Scientist: How does an antibody grip a surface where exposed hydrophobic side chains lie among lysines and an arginine? That is the problem posed by the S1 motif domain of exosome complex component Rrp4 from Methanothermus fervidus.

The target is: NDSVIGKVVDVKFARWIVDIRSPYSAILPVSEVIDKGKKNLEEIFGIGDTLFLKIIEVDEVKKVKLGLH

The starting Fv, numbered sequentially along each chain, is: VH: EVQLVQSGAEVKKPGESLKISCKGSGYTFTDHDTGWVRQMPGKGLEWMGLILPKLGLTEYSPSFQGQVTISADKSITTAYLQWSSLKASDTAMYYCARLGQFPGSEDQSWGQGTLVTVSS VL: DIVMTQTPLSSPVTLGQPASISCRSSQSLYGPYLPTGLSWLQQRPGQPPRLLIYEVSNRASGVPDRFSGSGAGTDFTLKISRVEAEDVGVYYCMQDSQFPDTFGGGTKVEIK

Predicted structure:
């Protein structure tokens, strides 16, 4: 219900941009993935990786915050 | 109710160190990037860099990489901008800003500014 | 770095008349997966910047409806339908679609 399959399409400061095959903009914040800072986010998840993610938050303007299970 | 309150004006000499502060309140400090912006006298705005306090992650605009240090103390919801050795060309107004997680976010708030004057 | 070019540099305007400010980015700010990161800021004399328009065309809270933003891709416009004395200041476009965030050079609006 609160899960989605998404593909990493970009890496920005402290977050991955994820295509969840919808008009919604979706991000995976690095804080949902690791407990300490890491400069090379691409080494964790790269562009093209397909991930099974949970939906943490959806705001009123079609923006989605994702997380790991 | 969101507020960013910056430390007071500074008058310094070249070669001195300086650390200025930006205390955020009225929001979850660790959920937002905090950025620093320089405005030289009579000039426009320039982004210097960002910090995500939750993880201590920073990223600097290329012209500021190695020139300043951005840091935060999340226990007191405060971001910092610091120089190890000031130059006269560092004379400027410095602003901190809270930013949202998405481009073009309405979650943008500005501090009142800290004037730094560096002269011999 | 994305270069933001504003025109005009100065816009002296008679009270009650419209003003139009143009901002052009060196590469498209469109992204199919994220909102367009184009904002307009107002800096009144002696004050910090203030968010005026976010996400190209949305007015921030408390911003009068005489301010409107429009555009797409690389070309963006801020319009003030009827300039009032309180609108004097410098206006900046800003992009945060791609780090580093960058500002336009600013447009000074003043009453003649």
């Amino acid at each position: 219900n609160d899960s989605v399959i998404g593909k990493v399409v970009d890496v920005k400061f402290a977050r991955w941009i994820v295509d969840i095959r919808s008009p919604y903009s979706a991000i995976l914040p690095v804080s949902e993935v690791i407990d300490k800072g890491k400069k090379n986010l691409e080494e964790i998840f790269g562009i093209g990786d397909t991930l099974f993610l949970k939906i943490i938050e959806v705001d009123e303007v079609k923006k989605v915050k994702l997380g790991l299970h | 109710e969101v507020q960013l309150v910056q430390s007071g004006a500074e008058v310094k000499k070249p070669g001195e160190s300086l650390k200025i502060s930006c205390k955020g309140s009225g929001y979850t400090f660790t959920d937002h990037d905090t950025g620093w912006v320089r405005q030289m006298p009579g000039k426009g705005l320039e982004w210097m860099g960002l910090i995500l306090p939750k993880l201590g992650l920073t990223e600097y605009s290329p012209s500021f990489q190695g020139q300043v240090t951005i840091s935060a103390d999340k226990s007191i919801t405060t971001a910092y901008l610091q120089w190890s050795s000031l130059k006269a060309s560092d004379t400027a107004m410095y602003y901190c800003a809270r930013l949202g997680q998405f481009p073009g976010s309405e979650d943008q708030s500005w501090g009142q500014g800290t004037l730094v004057t560096v002269s011999s | 770095d994305i270069v933001m070019t504003q025109t005009p540099l100065s816009s002296p305007v008679t009270l009650g008349q419209p003003a139009s400010i143009s901002c052009r980015s060196s590469q498209s700010l469109y992204g199919p997966y994220l909102p367009t990161g184009l904002s307009w800021l107002q800096q009144r004399p002696g004050q910090p910047p203030r968010l005026l328009i976010y996400e190209v065309s949305n007015r921030a809270s408390g911003v009068p409806d005489r301010f409107s933003g429009s555009g797409a891709g690389t070309d963006f416009t801020l319009k003030i339908s009827r300039v009032e004395a309180e609108d004097v200041g410098v206006y900046y476009c800003m992009q945060d679609s791609q780090f580093p965030d960058t500002f336009g050079g600013g447009t000074k609006v003043e009453i003649k």

Colleague: Every structure and outcome here is a computed prediction, untested by experiment.

Scientist: Take heavy-chain Leu99→Ile + light-chain Ser97→Thr. The leucine has no lasting target contact; the serine, in CDR-L3, makes a backbone hydrogen bond with target Lys12.

Colleague: Predicted binding is essentially unchanged, so the start remains the working design. The isoleucine finds no steady partner and the threonine only grazes Lys12, while heavy-chain Gln101 gains a hydrogen bond to target Lys65.

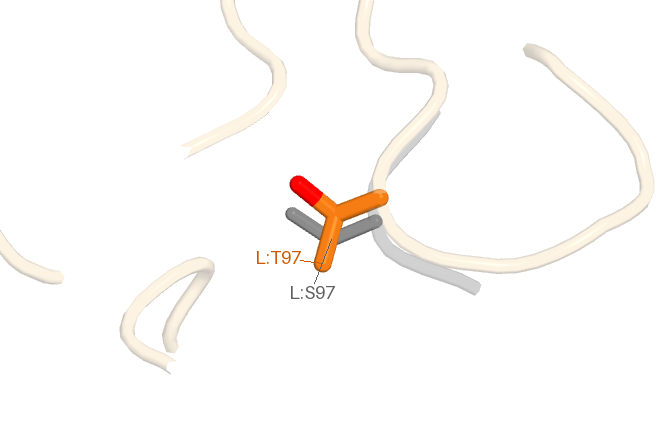
Light-chain Ser97→Thr, old side chain gray and new orange, with no target residue (blue in close-ups) near enough to draw. Each close-up shows one of several predicted models, with close polar atoms joined by dashes; the text follows the consensus of the predictions, so the two can differ.

Scientist: What about heavy-chain Gly100→Tyr + Phe102→Arg in CDR-H3? The glycine brushes target Arg15; the phenylalanine rests against target Ser25, Ile27 and Lys63.

Colleague: The calculation strongly disfavors this mutant. No reliable binding pose emerges, and either crowding at the glycine position or losing the ring could be responsible.

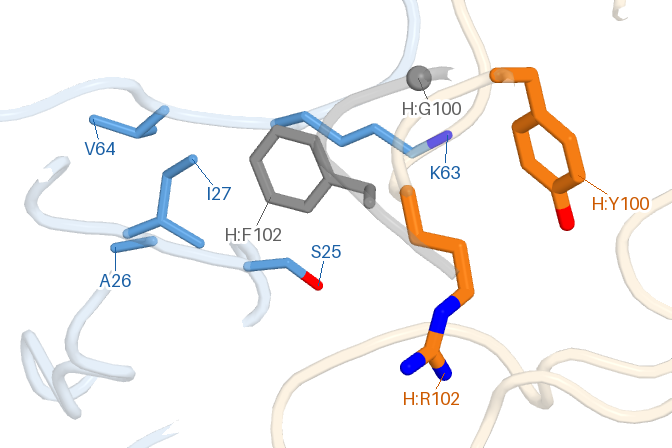
Heavy-chain Gly100→Tyr + Phe102→Arg overlaid on the earlier pose, near target Ser25, Ile27 and Lys63.

Scientist: And heavy-chain Asp33→Ser + Phe102→Gln? The aspartate, in CDR-H1, touches target Phe13 and forms a salt bridge with target Arg15.

Colleague: That pair is computed to be very unfavorable, with no dependable pose. The salt bridge and ring go together, so their effects cannot be separated.

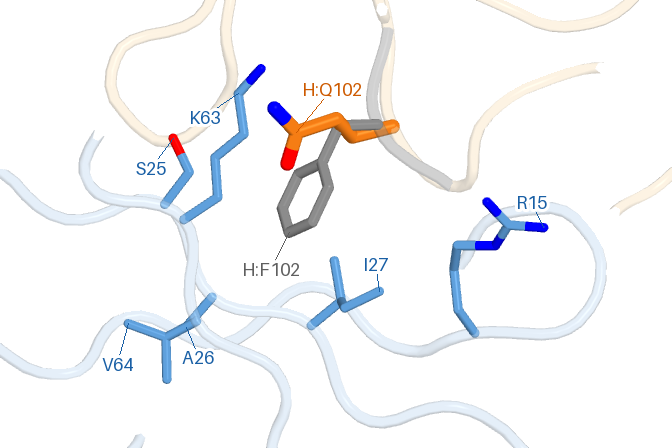
Heavy-chain Phe102→Gln overlaid on the earlier pose, near target Arg15, Ile27 and Lys63.

Scientist: Consider heavy-chain Leu52→Phe + light-chain Tyr33→Phe. The CDR-H2 leucine contacts target Phe13 and Ala14; the CDR-L1 tyrosine contacts target Val9 and Asp19, with a backbone hydrogen bond to Ser25.

Colleague: The calculation is about neutral, and neither is kept. Heavy-chain Phe52 additionally reaches target Val30 and Ser31. Light-chain Phe33 preserves the tyrosine's contacts, suggesting that the hydroxyl matters little.

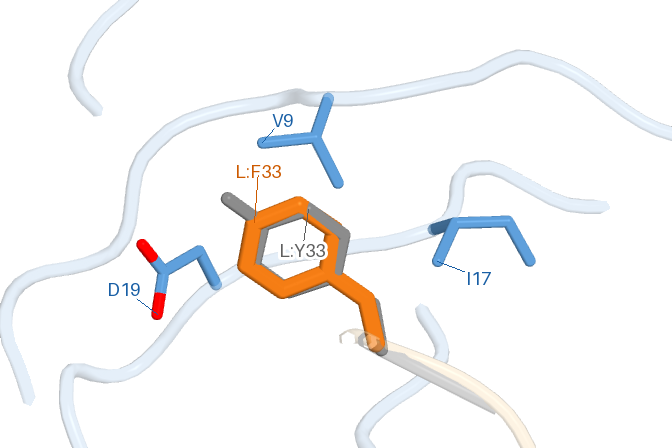
Light-chain Tyr33→Phe beside target Val9, Ile17 and Asp19.

Scientist: What of heavy-chain Leu55→Thr + Leu57→Trp in CDR-H2? Leu55 lies against target Val30, Ser31, Asp35 and Lys36, and Leu57 against target Phe13, Gly37 and Lys38.

Colleague: The mutant is predicted to bind far more weakly and cannot be placed reliably. Threonine may offer too little hydrophobic surface, or tryptophan too much bulk.

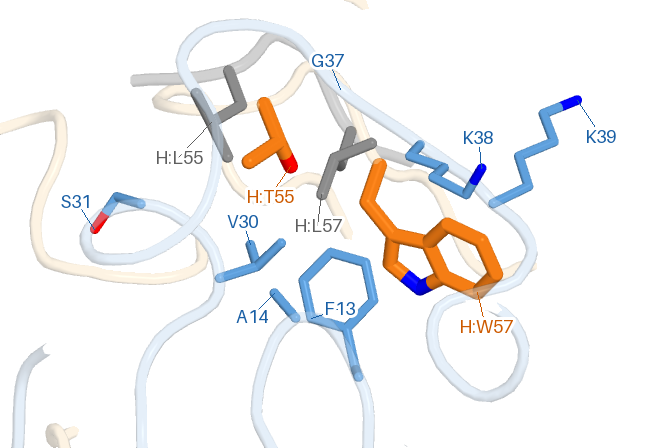
Heavy-chain Leu55→Thr + Leu57→Trp overlaid on the earlier pose, near target Phe13, Val30 and Lys38.

Scientist: Suppose heavy-chain Phe102→Glu comes alone, at the ring's seat on target Ser25, Ile27 and Lys63.

Colleague: It is strongly disfavored by the calculation, leaving the pose uncertain. A carboxylate might pair with Lys63, but apparently cannot replace a ring covering nonpolar Ile27.

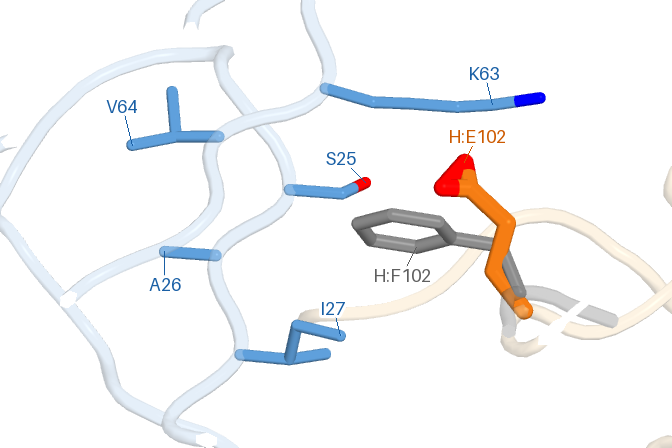
Heavy-chain Phe102→Glu overlaid on the earlier pose, near target Ser25, Ile27 and Lys63.

Scientist: How does light-chain Asp96→Arg fare? This CDR-L3 aspartate makes no persistent target contact.

Colleague: Weaker binding is predicted, without a trustworthy pose. Contacts do not explain it, though added positive charge may suit this basic surface poorly.

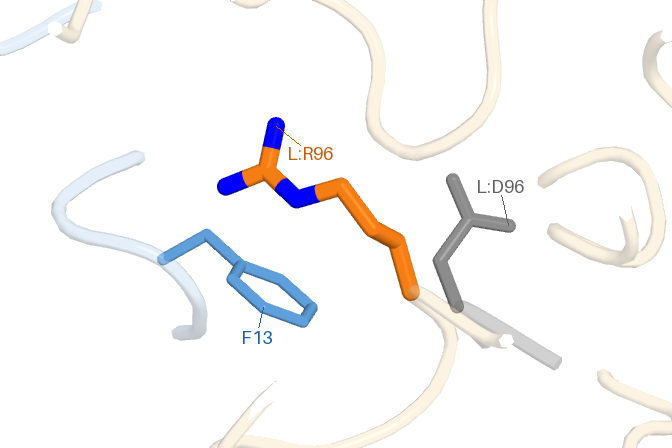
Light-chain Asp96→Arg with target Phe13.

Scientist: And heavy-chain Leu57→Asn, where leucine meets target Phe13, Gly37 and Lys38?

Colleague: Predicted binding holds about level, and leucine stays. Asparagine retains only Phe13, so the other loop contacts seem dispensable in this background.

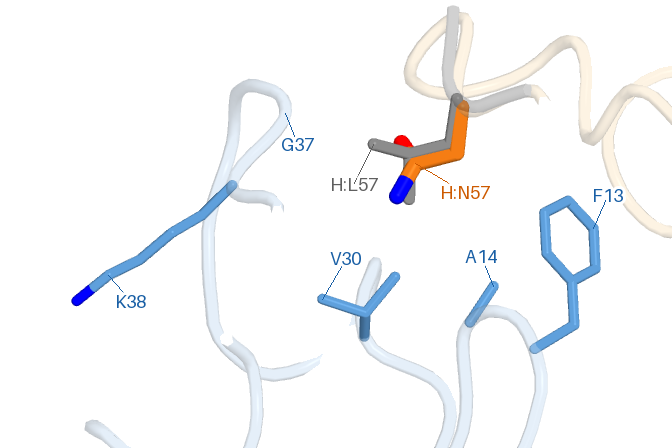
Heavy-chain Leu57→Asn beside target Phe13, Gly37 and Lys38.

Scientist: Take heavy-chain Asp33→Phe + Leu55→Ile. The aspartate pairs with target Arg15 beside Phe13; the leucine spans target Val30, Ser31, Asp35 and Lys36.

Colleague: This mutant is predicted to bind more tightly and becomes the working design. The new ring trades the salt bridge for packing against target Phe13, Ala14 and Arg15. The isoleucine adds target Ile34 and a backbone-to-backbone hydrogen bond with target Gly37, while heavy-chain Leu52 loosens from Phe13. Better nonpolar fit may explain the gain, but neither replacement can take sole credit.

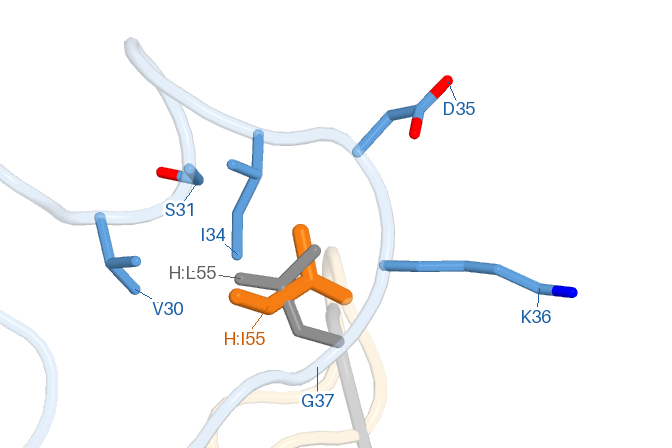
Heavy-chain Leu55→Ile among target Val30, Ile34, Lys36 and Gly37.

Scientist: In that background, what does heavy-chain Phe102→Arg do? The ring still covers target Ser25, Ile27 and Lys63.

Colleague: It is computed to be highly unfavorable, and no convincing pose forms. Arginine probably sacrifices hydrophobic packing while bringing like charge toward Lys63.

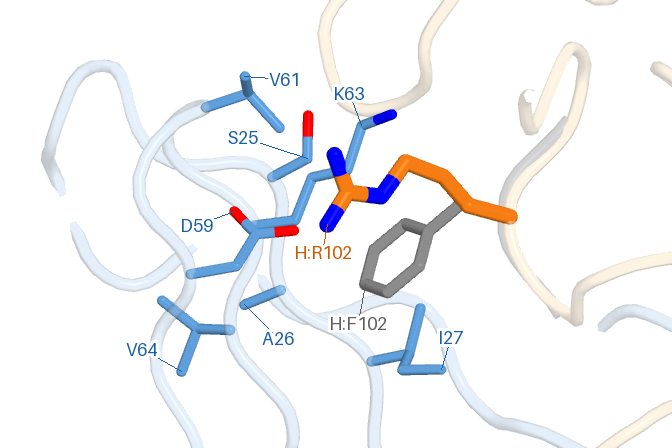
Heavy-chain Phe102→Arg overlaid on the earlier pose, near target Ile27, Asp59 and Lys63.

Scientist: What about light-chain Ser97→Asp, at the backbone hydrogen bond with target Lys12?

Colleague: The calculation favors it, so it joins the working design. The same bond persists with no new contact. Attraction between the carboxylate and the lysine is a plausible reason, and neutral threonine cannot offer that.

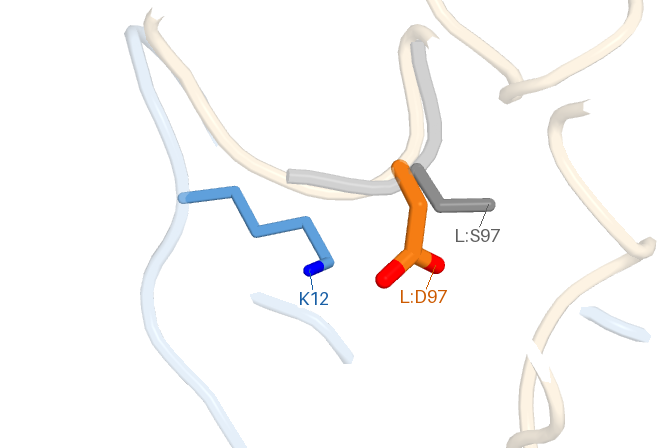
Light-chain Ser97→Asp beside target Lys12.

Scientist: And heavy-chain Leu52→Glu? That leucine now only skims target Phe13, Ala14, Val30 and Ser31.

Colleague: Tighter binding is predicted, and the replacement is carried forward. Glutamate settles against Phe13 and Ala14 without a salt bridge. Its methylenes may supply packing while its charge complements the generally basic site.

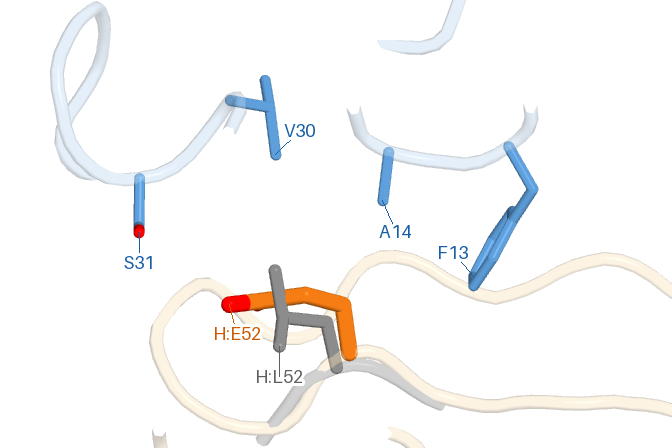
Heavy-chain Leu52→Glu beside target Phe13, Ala14, Val30 and Ser31.

Scientist: Consider heavy-chain Leu57→Glu + Pro103→Ala. The leucine now contacts target Phe13, Ala14, Lys38 and Lys39; the CDR-H3 proline grazes target Arg15.

Colleague: The pair is computed to be unfavorable. Glutamate keeps only Phe13, alanine still grazes Arg15, and heavy-chain Phe102 gains target Ala26. Lost leucine packing or a more flexible CDR-H3 could account for the decline.

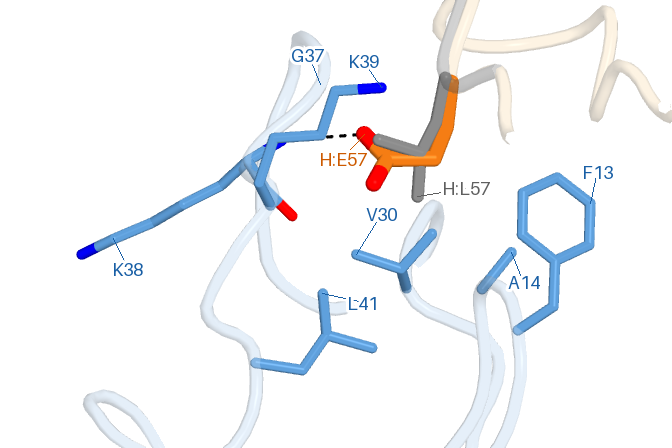
Heavy-chain Leu57→Glu near target Phe13, Ala14, Lys38 and Lys39.

Scientist: What happens with heavy-chain Pro103→Tyr alone, starting from that faint contact with target Arg15?

Colleague: It is predicted to bind more weakly. Tyrosine lies against target Lys12 and Arg15, but light-chain Leu34 loses its contact with Lys12. The ring may displace a useful neighbor, or the loop may need proline's stiffness.

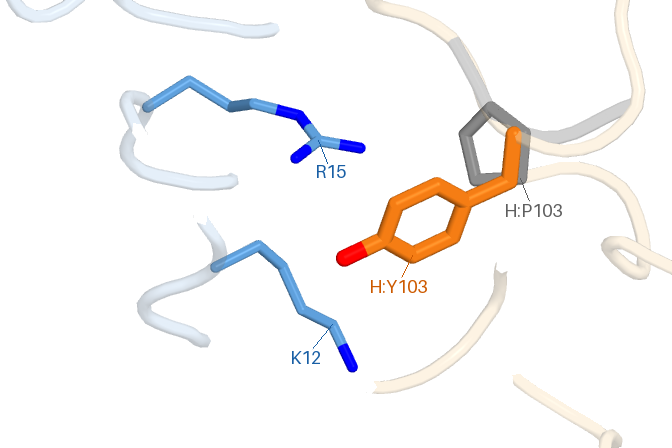
Heavy-chain Pro103→Tyr beside target Lys12 and Arg15.

Scientist: And heavy-chain Thr58→Val? This CDR-H2 threonine just reaches target Phe13 and Lys39.

Colleague: The calculation shows no clear preference, so threonine stays. Valine merely brushes Phe13, consistent with a peripheral position.

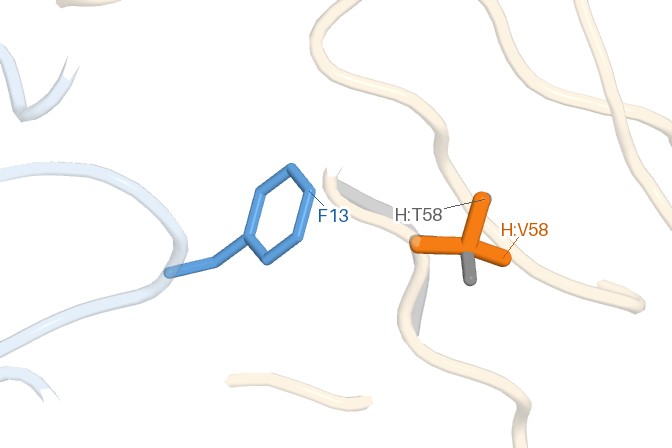
Heavy-chain Thr58→Val with target Phe13.

Scientist: How about heavy-chain Phe102→Gln by itself, replacing the ring on target Ser25, Ile27 and Lys63?

Colleague: Much weaker binding is predicted, with no credible pose. Since a neutral amide fares as poorly as either charge, losing the hydrophobic ring is the likely common cause.

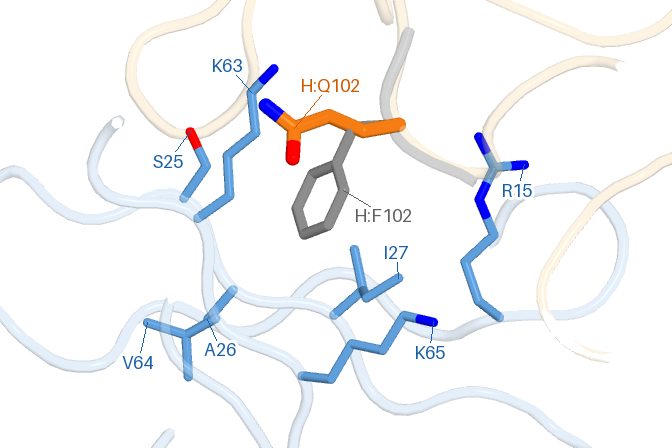
Heavy-chain Phe102→Gln overlaid on the earlier pose, near target Ser25, Ile27 and Lys63.

Scientist: Which design comes out best overall?

Colleague: The one carrying heavy-chain Asp33→Phe + Leu52→Glu + Leu55→Ile and light-chain Ser97→Asp. The calculation strongly favors it over the start, and its interface is predicted with confidence.

Its sequence is: VH: EVQLVQSGAEVKKPGESLKISCKGSGYTFTDHFTGWVRQMPGKGLEWMGLIEPKIGLTEYSPSFQGQVTISADKSITTAYLQWSSLKASDTAMYYCARLGQFPGSEDQSWGQGTLVTVSS VL: DIVMTQTPLSSPVTLGQPASISCRSSQSLYGPYLPTGLSWLQQRPGQPPRLLIYEVSNRASGVPDRFSGSGAGTDFTLKISRVEAEDVGVYYCMQDDQFPDTFGGGTKVEIK

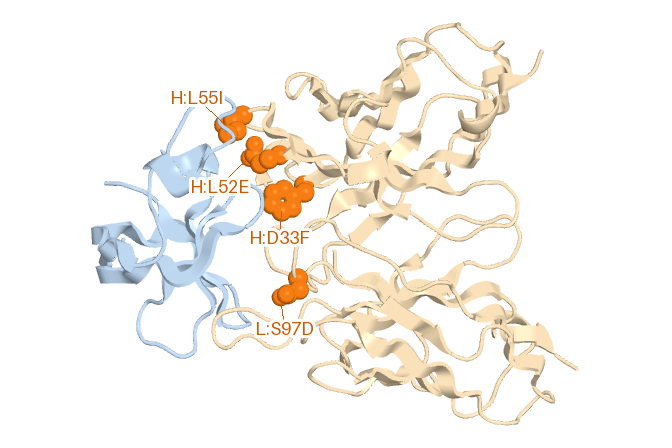
The whole final complex, target pale blue and binder pale orange, with side chains that differ from the start as orange spheres.

Scientist: So what does this target want from a binder?

Colleague: The predictions favor hydrophobic anchors, most clearly heavy-chain Phe102 against target Ser25, Ile27 and Lys63. As a pair, they also favor aromatic heavy-chain Phe33 beside target Phe13 and branched heavy-chain Ile55 along the target loop from Ile34 to Gly37. Heavy-chain Leu50, Leu57 and Glu59 help surround Phe13. Light-chain Tyr33 and Leu34 cover target Val9 and Ile17, respectively, while light-chain Glu55 forms a salt bridge with target Lys63.

Acidic side chains are favored at heavy-chain 52 and light-chain 97, where packing or a backbone hydrogen bond accompanies the charge. The predictions argue against polar or charged replacements at heavy-chain 102, arginine at light-chain 96 and tyrosine at heavy-chain 103. They favor complementing the site's positive charge while keeping its hydrophobic patches covered.